# A nanobody on the surface of RuvC

The surface this nanobody covered had two parts: a pair of strands where lysines alternated with other polar and nonpolar residues, and a helical patch flanked by loops. It belonged to RuvC, the bacterial enzyme that cuts Holliday junctions in DNA.

The target sequence: MAGKVKKILGIDPGFHRMGYGVIESIGSKIKMIDYGSTETSKTKSIGERILEISCVLREIIKKHQPDSLILEELFFFKNLKTAINVAQARGAIILVAEECCLPVVELTPLQVKQSVTGFGRAEKGQIQKMVKTLLNLKEIPKPDDAADALAIAIAGSSWVKYE

The starting nanobody: QVQLQESGGGLVQPGSSLRLSCAASGFTFSNSWMHWVRQAPGKGPEWVSSINPEGDDTNYATSVKGRFSISRDNPSKTLYLQMNSLRPEDSAVYYCAAQEIIRDGDWVGPNDYRGQGTQVTVSS

Computed backbone of the complex, before any changes:
């Protein structure tokens, strides 16, 4: 099962801040490549903010040439307006990935937690501590959205198929 | 190949202390992150603590922080968990796990290996 190195892009979607994380994977080994976040302008329209997200995502895809994009599934939200805004951002992200011919894989929050901590019962802070450990980083990545995006990418490494 | 053997569990009263050990072989212990995980009956496993290869970077689950202390002795390839102020909710089978860092520090291996576990029971 020695195969090609696969490059995996994880996205933590958000309307005001999108987190991204890029890892490489070969077999069961993983390596951190890049991470960060971007904020949209609070004074702009929803369409302008979606465009900002889309442009940044295209730049990330161009820079890293990933083999897949991993998103966490939309689950239960306490606030309906927040859920709608996140769904709109997710829609834009999926559209950009399709335009770039980039396969999108969606994982449940439970799948992400299990892949990162080895356990289904983990608080958010525990997930971020495990990201540091699993990627052998000196610090927990900041901001939180970037650490969460790396967690999503790590979880995705289990689901990316080898040819 | 990789072997991990936990020990030091037992039946104790609330407020007691226990020290768990994990003997390791079959991999480069001194270049591995080490973890403690616990699993109570009828529940999924729960991460407890991790420690880096050098022993100077430790992390704890919120539920045990301030009460538990992870440590390691690289010459003897042994991982420890000092558990103080034990509570009934700490009752579980405790496992150690290993994750080897690959040669140049850029790659990290699988987090797949666990021992057979050691039972900790806290009850009056």
């Amino acid at each position: 099962m020695a195969g090609k190195v696969k490059k995996i892009l994880g996205i933590d979607p958000g309307f005001h801040r999108m987190g991204y994380g890029v890892i490489e994977s070969i077999g069961s080994k993983i390596k951190m490549i890049d991470y960060g976040s971007t904020e949209t302008s609070k004074t702009k329209s929803i369409g302008e903010r979606i465009l900002e997200i889309s442009c940044v995502l295209r730049e990330i895809i161009k820079k890293h040439q990933p083999d897949s994009l991993i998103l966490e599934e939309l689950f239960f939200f306490k606030n309906l307006k927040t859920a709608i805004n996140v769904a709109q951002a997710r829609g834009a992200i999926i559209l950009v990935a399709e335009e770039c011919c980039l396969p999108v894989v969606e994982l449940t929050p439970l799948q992400v937690k299990q892949s990162v901590t080895g356990f289904g019962r983990a608080e958010k802070g525990q997930i971020q501590k495990m990201v540091k450990t699993l990627l052998n980083l000196k610090e927990i990545p900041k901001p939180d959205d970037a650490a969460d995006a790396l967690a999503i990418a790590i979880a995705g490494s289990s689901w990316v198929k080898y040819e | 190949q990789v072997q991990l053997q936990e020990s030091g569990g037992g039946l104790v009263q609330p407020g007691s202390s226990l020290r768990l050990s994990c003997a390791a072989s079959g991999f480069t212990f001194s270049n591995s992150w080490m973890h403690w995980v616990r699993q109570a009956p009828g529940k999924g496993p729960e991460w407890v603590s991790s420690i880096n290869p050098e022993g100077d970077d430790t992390n704890y689950a919120t539920s045990v922080k301030g009460r538990f202390s992870i440590s390691r002795d690289n010459p003897s390839k042994t991982l420890y968990l000092q558990m103080n102020s034990l509570r009934p909710e700490d009752s579980a089978v405790y496992y150690c796990a290993a994750q080897e860092i690959i040669r140049d520090g850029d790659w990290v291996g699988p987090n797949d290996y666990r021992g057979q576990g050691t039972q900790v029971t806290v009850s009056s």

All structures here were predicted, and every change in binding was computed from them rather than measured. Numbering runs sequentially along each chain, with no antibody scheme.

At the start, the binder's CDR3 loop covered the strands, with W107 against target E24 to I26 and K29 to K31. On the helical side, binder W33 rested on target T133, and binder W47 on target Q126, K129 and M130.

## Round 1: G105L and W107D

G105L and W107D, both in CDR3, were predicted to destabilize the complex severely. Binder G105 had hydrogen-bonded through its backbone to target N136, while W107 had lain across the strands. The variant could not be placed reliably. A small, charged aspartate probably could not replace a broad ring, though losing glycine's flexibility may also have hurt.

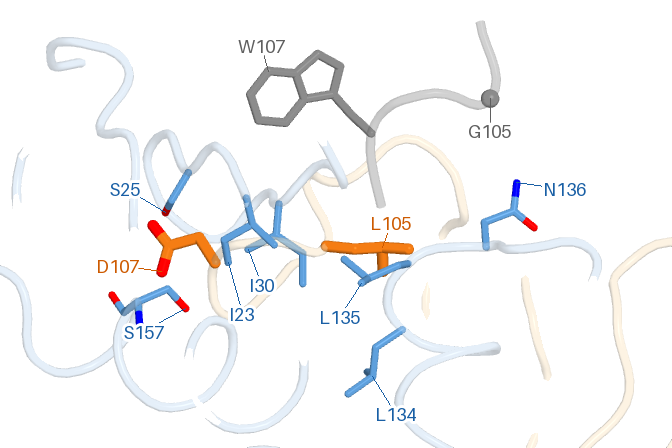
W107D and G105L are overlaid on the earlier pose near target S25, I30 and N136, with old side chains gray, new ones orange and target residues blue. The close-ups each come from a single predicted structure, whose polar contacts are dashed; only those that persist from model to model count as bonds in the text.

## Round 2: I102L and G105I

Back on the starting design, I102L with G105I gave a large predicted destabilization. In CDR3, I102 had leaned against target K29, and G105 had bonded to target N136. No trustworthy pose emerged. Leucine kept the nonpolar character at 102, so the likelier problem was a branched residue restricting the backbone at 105, but the pair left that unproven.

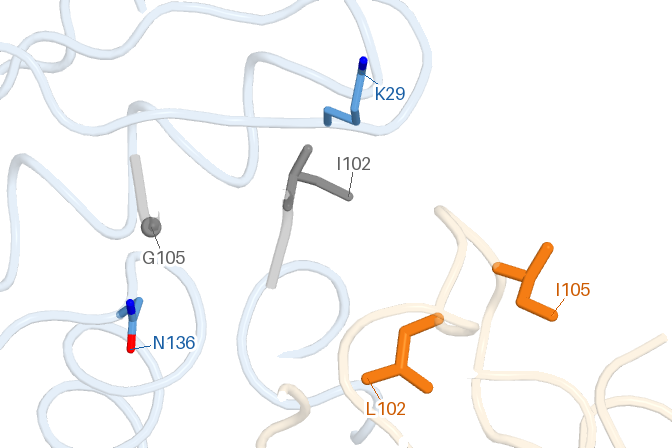
I102L and G105I are superimposed on the earlier pose beside target K29 and N136.

## Round 3: Q99W and D106Q

The CDR3 edits Q99W and D106Q were predicted to make the complex far less stable. Binder Q99 had only grazed target T133 and L134, whereas D106 had formed a salt bridge with target K31. The new contacts were uncertain. Glutamine removed the charge that bridge needed, and tryptophan may have been too bulky.

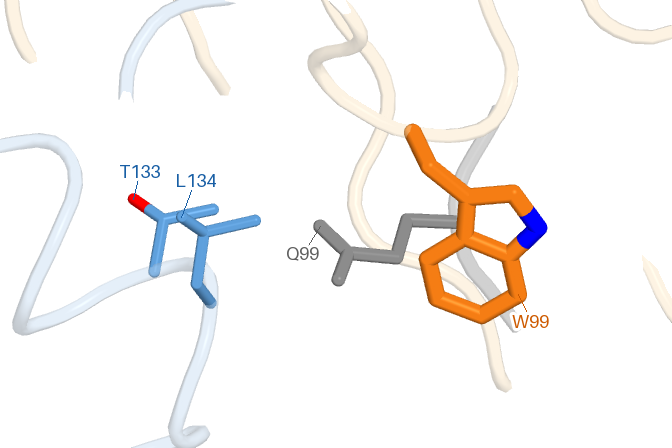
Q99W is laid over the earlier pose next to target T133 and L134.

## Round 4: Q99N and V108T

Q99N and V108T, again in CDR3, were predicted to stabilize the complex. The shorter N99 settled against target M130. Binder T108 kept valine's backbone hydrogen bond with target I30 and its contact with L134, gave up packing against L135 and N136, and added a hydrogen bond to the L134 backbone. Threonine is shaped like valine but carries a hydroxyl, which plausibly suited a spot offering both a nonpolar side chain and a polar backbone.

The whole binder also shifted. Its W33 gained contact with target K129 and M130 and traded a hydrogen bond to N136 for one to T133. Binder H35 left target T133, and binder W47 left target K129. Neither edit could be credited alone, and both were carried forward into the best design so far.

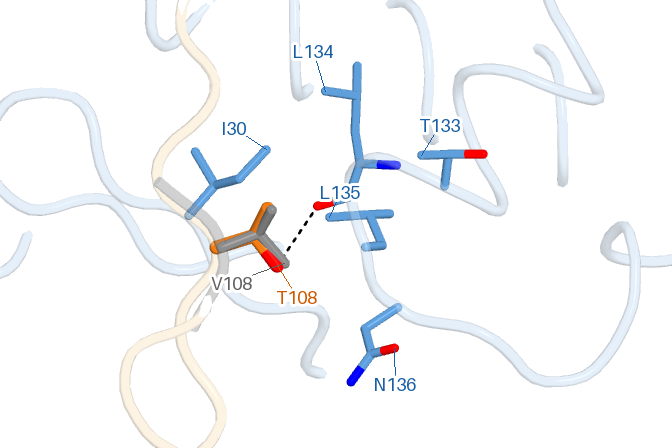
V108T is shown with target I30 and T133 through N136.

## Round 5: W107L and T108I

Compared with that design, W107L and T108I were predicted to destabilize the complex greatly. Binder W107 had spanned the strands and now reached target V5 too, while T108 had bonded to the backbone of target L134. The variant found no dependable placement. Leucine offered less surface and isoleucine had no hydroxyl, so either could have loosened CDR3.

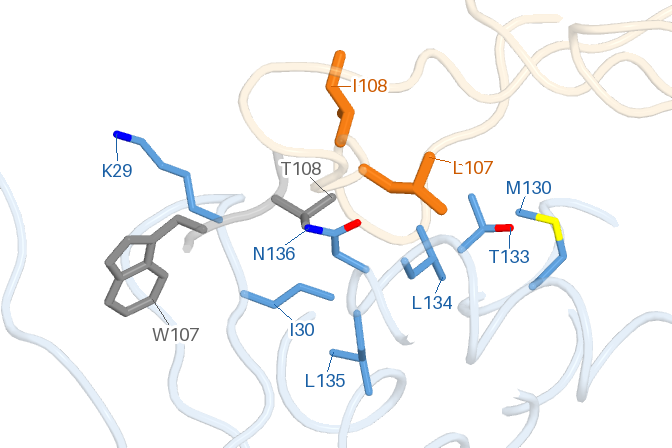
W107L and T108I are overlaid on the earlier pose among target K29, I30 and L134.

## Round 6: N99H and T108I

A steep loss of stability was predicted for N99H with T108I. The earlier contacts, binder N99 with target M130 and binder T108 with target L134, gave way to an uncertain pose. Isoleucine again removed the hydroxyl, but histidine's ring may also have fitted poorly where a small amide had sat.

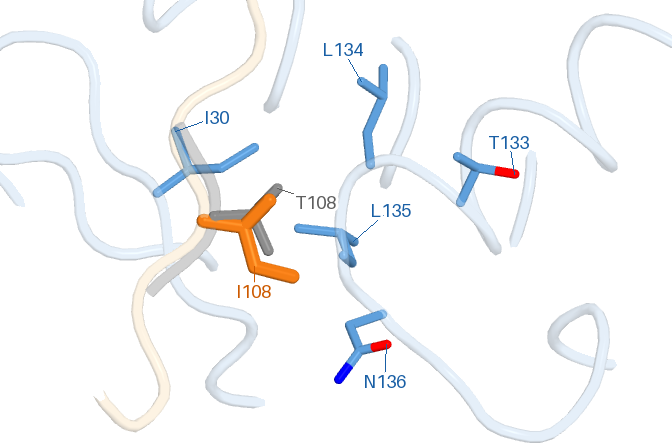
T108I appears beside target I30, L134 and L135.

## Round 7: W33F and D106Y

W33F in CDR1 and D106Y in CDR3 were predicted to destabilize the complex sharply. Binder W33 had covered target K129, M130 and T133, and binder D106 had touched target K31. No reliable arrangement replaced these contacts. Phenylalanine lacks the ring nitrogen that could bond to T133, and tyrosine put a large neutral ring where an acid had faced a lysine. Either may have mattered.

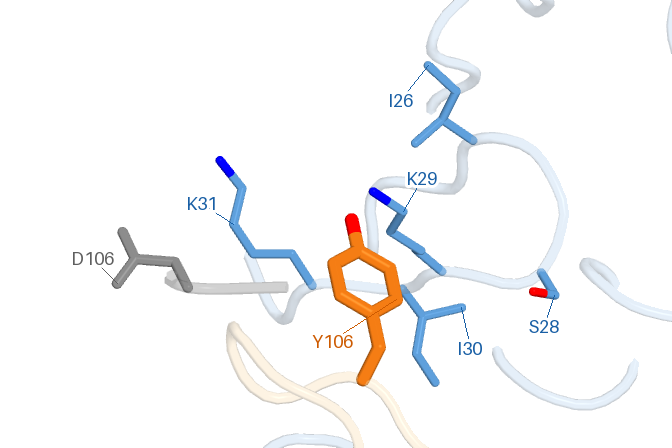
D106Y is set onto the earlier pose near target I26, K29 and K31.

## Round 8: W107I and T108D

With W107I and T108D, the modelled complex became much less stable. These neighboring CDR3 positions had held the target's strands and L134, and their new placement was unresolved. Isoleucine probably covered less than tryptophan had, while aspartate would have brought a charge close to the nonpolar target residues I30 and L134.

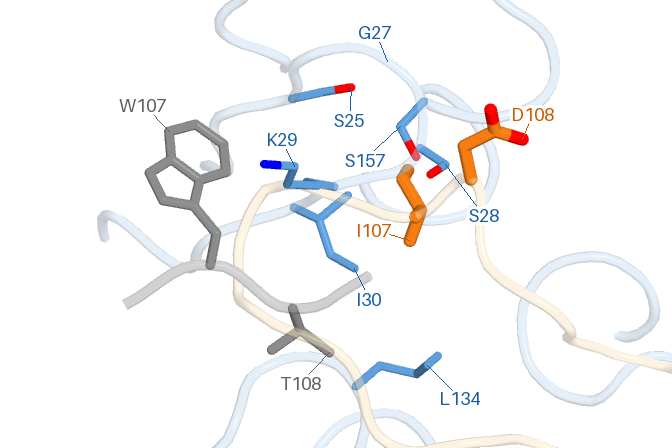
W107I and T108D are superimposed on the earlier pose by target S25, K29, I30 and L134.

## Round 9: W33L and W107Y

Replacing two tryptophans, through W33L and W107Y, was predicted to destabilize the complex heavily. Binder W33 had rested on the target helix and W107 on the strands, so both sides of the interface lost ring surface together. The pose became uncertain. Tyrosine kept an aromatic ring at 107, but whether that could suffice on its own remained open.

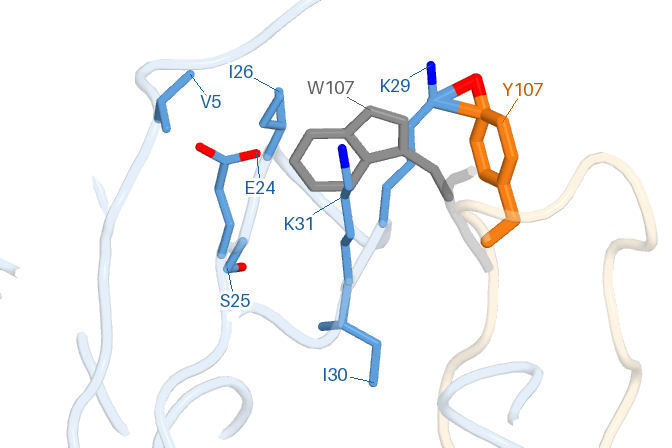
W107Y is shown with target V5, E24 to I26 and K29 to K31.

## Round 10: W107D and T108S

W107D paired with T108S brought a major predicted destabilization. The loop's former grip on the target strands and L134 had no credible counterpart in the variant. Serine retained a hydroxyl but lost threonine's methyl group. Any effect of that could have been masked by exchanging the large ring next door for an acid.

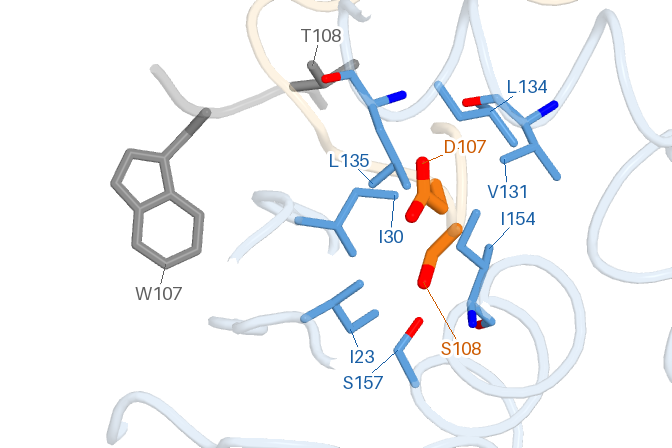
W107D and T108S are laid over the earlier pose near target I23, I30 and L134.

## Round 11: D104E and D106P

D104E and D106P, both in CDR3, were predicted to leave the complex far less stable. Binder D104 had made a salt bridge with target K29, and binder D106 had lain against target K31. The variant could not be positioned with confidence. Glutamate kept the charge at a longer reach, while proline restricted the backbone and may have reshaped the loop.

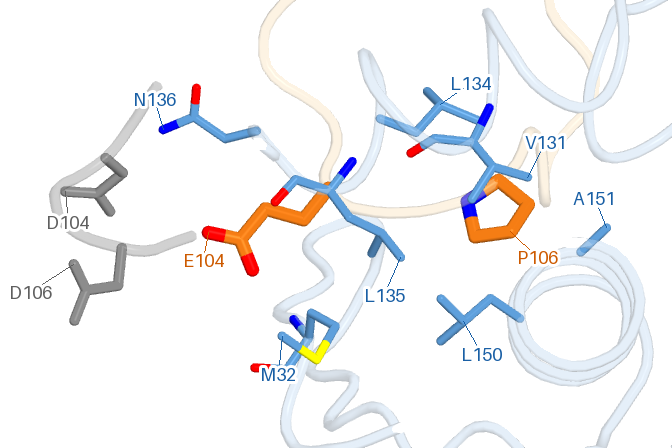
D104E and D106P are overlaid on the earlier pose with target M32, L135 and N136.

## Round 12: S50Y and N99Y

Two tyrosines, S50Y in CDR2 and N99Y in CDR3, were predicted to destabilize the complex strongly. Binder S50 had merely brushed target F119 and Q126, and binder N99 had met target M130. No convincing pose followed. The larger rings may have crowded the helical patch and held the binder away.

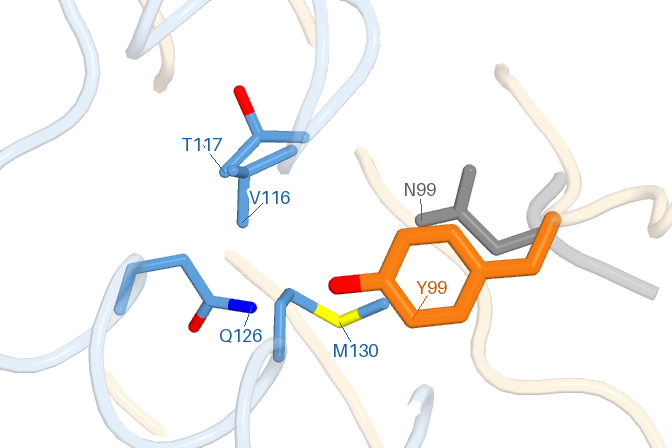
N99Y is set onto the earlier pose among target V116, T117, Q126 and M130.

## Round 13: N99L and R103K

Predicted stability fell a long way with the CDR3 edits N99L and R103K. Binder R103 had bonded to the backbone of target T133 and rested on N136, while binder N99 had touched target M130. The new contacts could not be established. Lysine kept the charge without arginine's flat, hydrogen-bonding end, and leucine removed a polar amide. Either loss could have contributed.

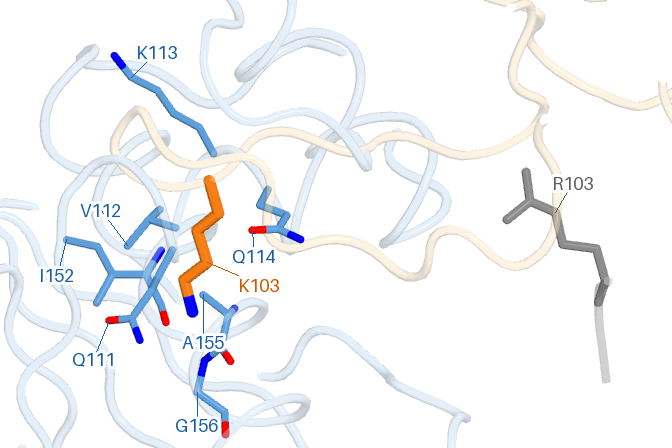
R103K is superimposed on the earlier pose, with target Q111 through Q114 drawn.

## Round 14: D56S and D112Q

D56S in CDR2 and D112Q in CDR3 were predicted to stabilize the complex greatly. Neither aspartate had made lasting contact with the target, and S56 made none either. Binder Q112, however, hydrogen-bonded to the backbone of target S115 and lay against G118. Elsewhere, binder S50 came to rest on target Q126.

A longer, neutral amide plausibly reached backbone that aspartate could not use. The contacts explained no role for D56S, though one could not be excluded. Both edits joined the best design so far.

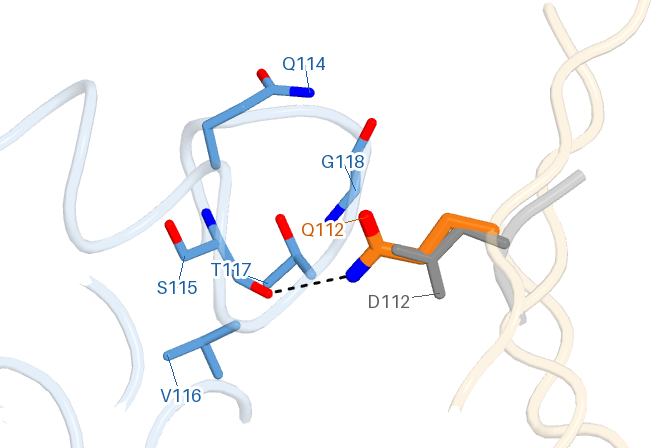
D112Q appears alongside target Q114 through G118.

## Round 15: S50I and D57N

On this updated design, the CDR2 edits S50I and D57N were predicted to destabilize the complex severely. Binder S50 had sat against target Q126, and binder D57 had formed a salt bridge with target K129. The variant's placement was unreliable. Asparagine removed the bridge's negative charge, and isoleucine may have overfilled the space beside Q126. Neither edit was kept.

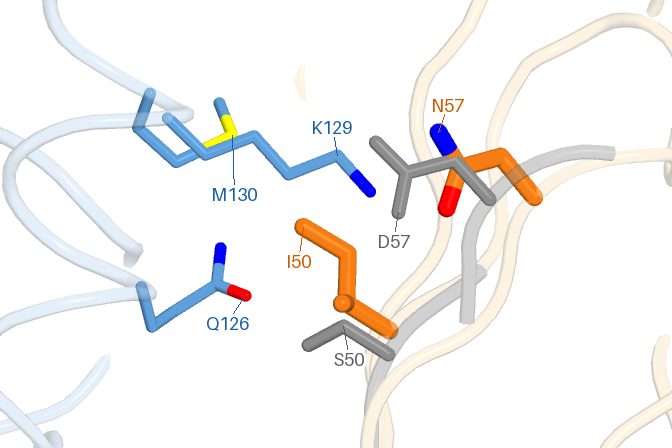
S50I and D57N are shown with target Q126, K129 and M130.

## The resulting design: D56S, Q99N, V108T and D112Q

The best design overall came from round 14: QVQLQESGGGLVQPGSSLRLSCAASGFTFSNSWMHWVRQAPGKGPEWVSSINPEGSDTNYATSVKGRFSISRDNPSKTLYLQMNSLRPEDSAVYYCAANEIIRDGDWTGPNQYRGQGTQVTVSS

Its four edits were predicted to stabilize the complex greatly relative to the start, and its interface was modelled with confidence.

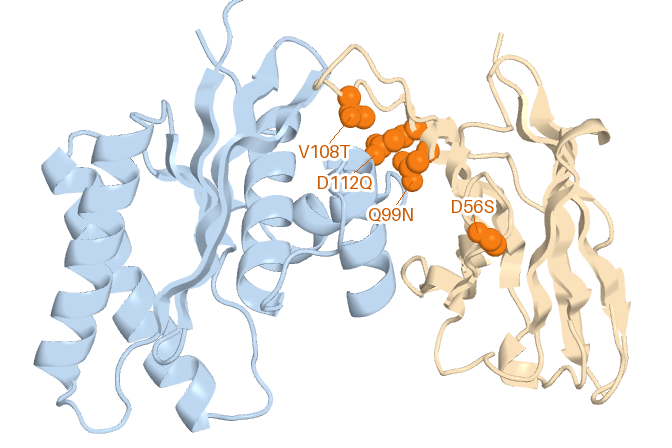
The whole complex is shown with the target pale blue, the binder pale orange and the side chains changed from the start as orange spheres.

## What this target wanted from a binder

On the strands, the predictions favored a broad tryptophan at binder 107, with aspartates at 104 and 106 facing target K29 and K31. Threonine at binder 108 linked target I30 and L134. On the helical side, they favored tryptophan at binder 33 and arginine at 103 against target T133, and an acid at binder 57 opposite target K129. Amides at binder 99 and 112 bonded to the backbone of target T117 and S115. The unedited framework residues V37, W47 and R114 gathered around target F119.

Because edits came in pairs, the cautions about single positions remained inferences. The predictions argued against shrinking the tryptophans at binder 33 and 107, adding bulk at 50 or 99, stiffening the loop at 105 or 106, and neutralizing acids that faced lysines. They favored keeping the large aromatic contacts and adding modest polar side chains that could reach the target's backbone.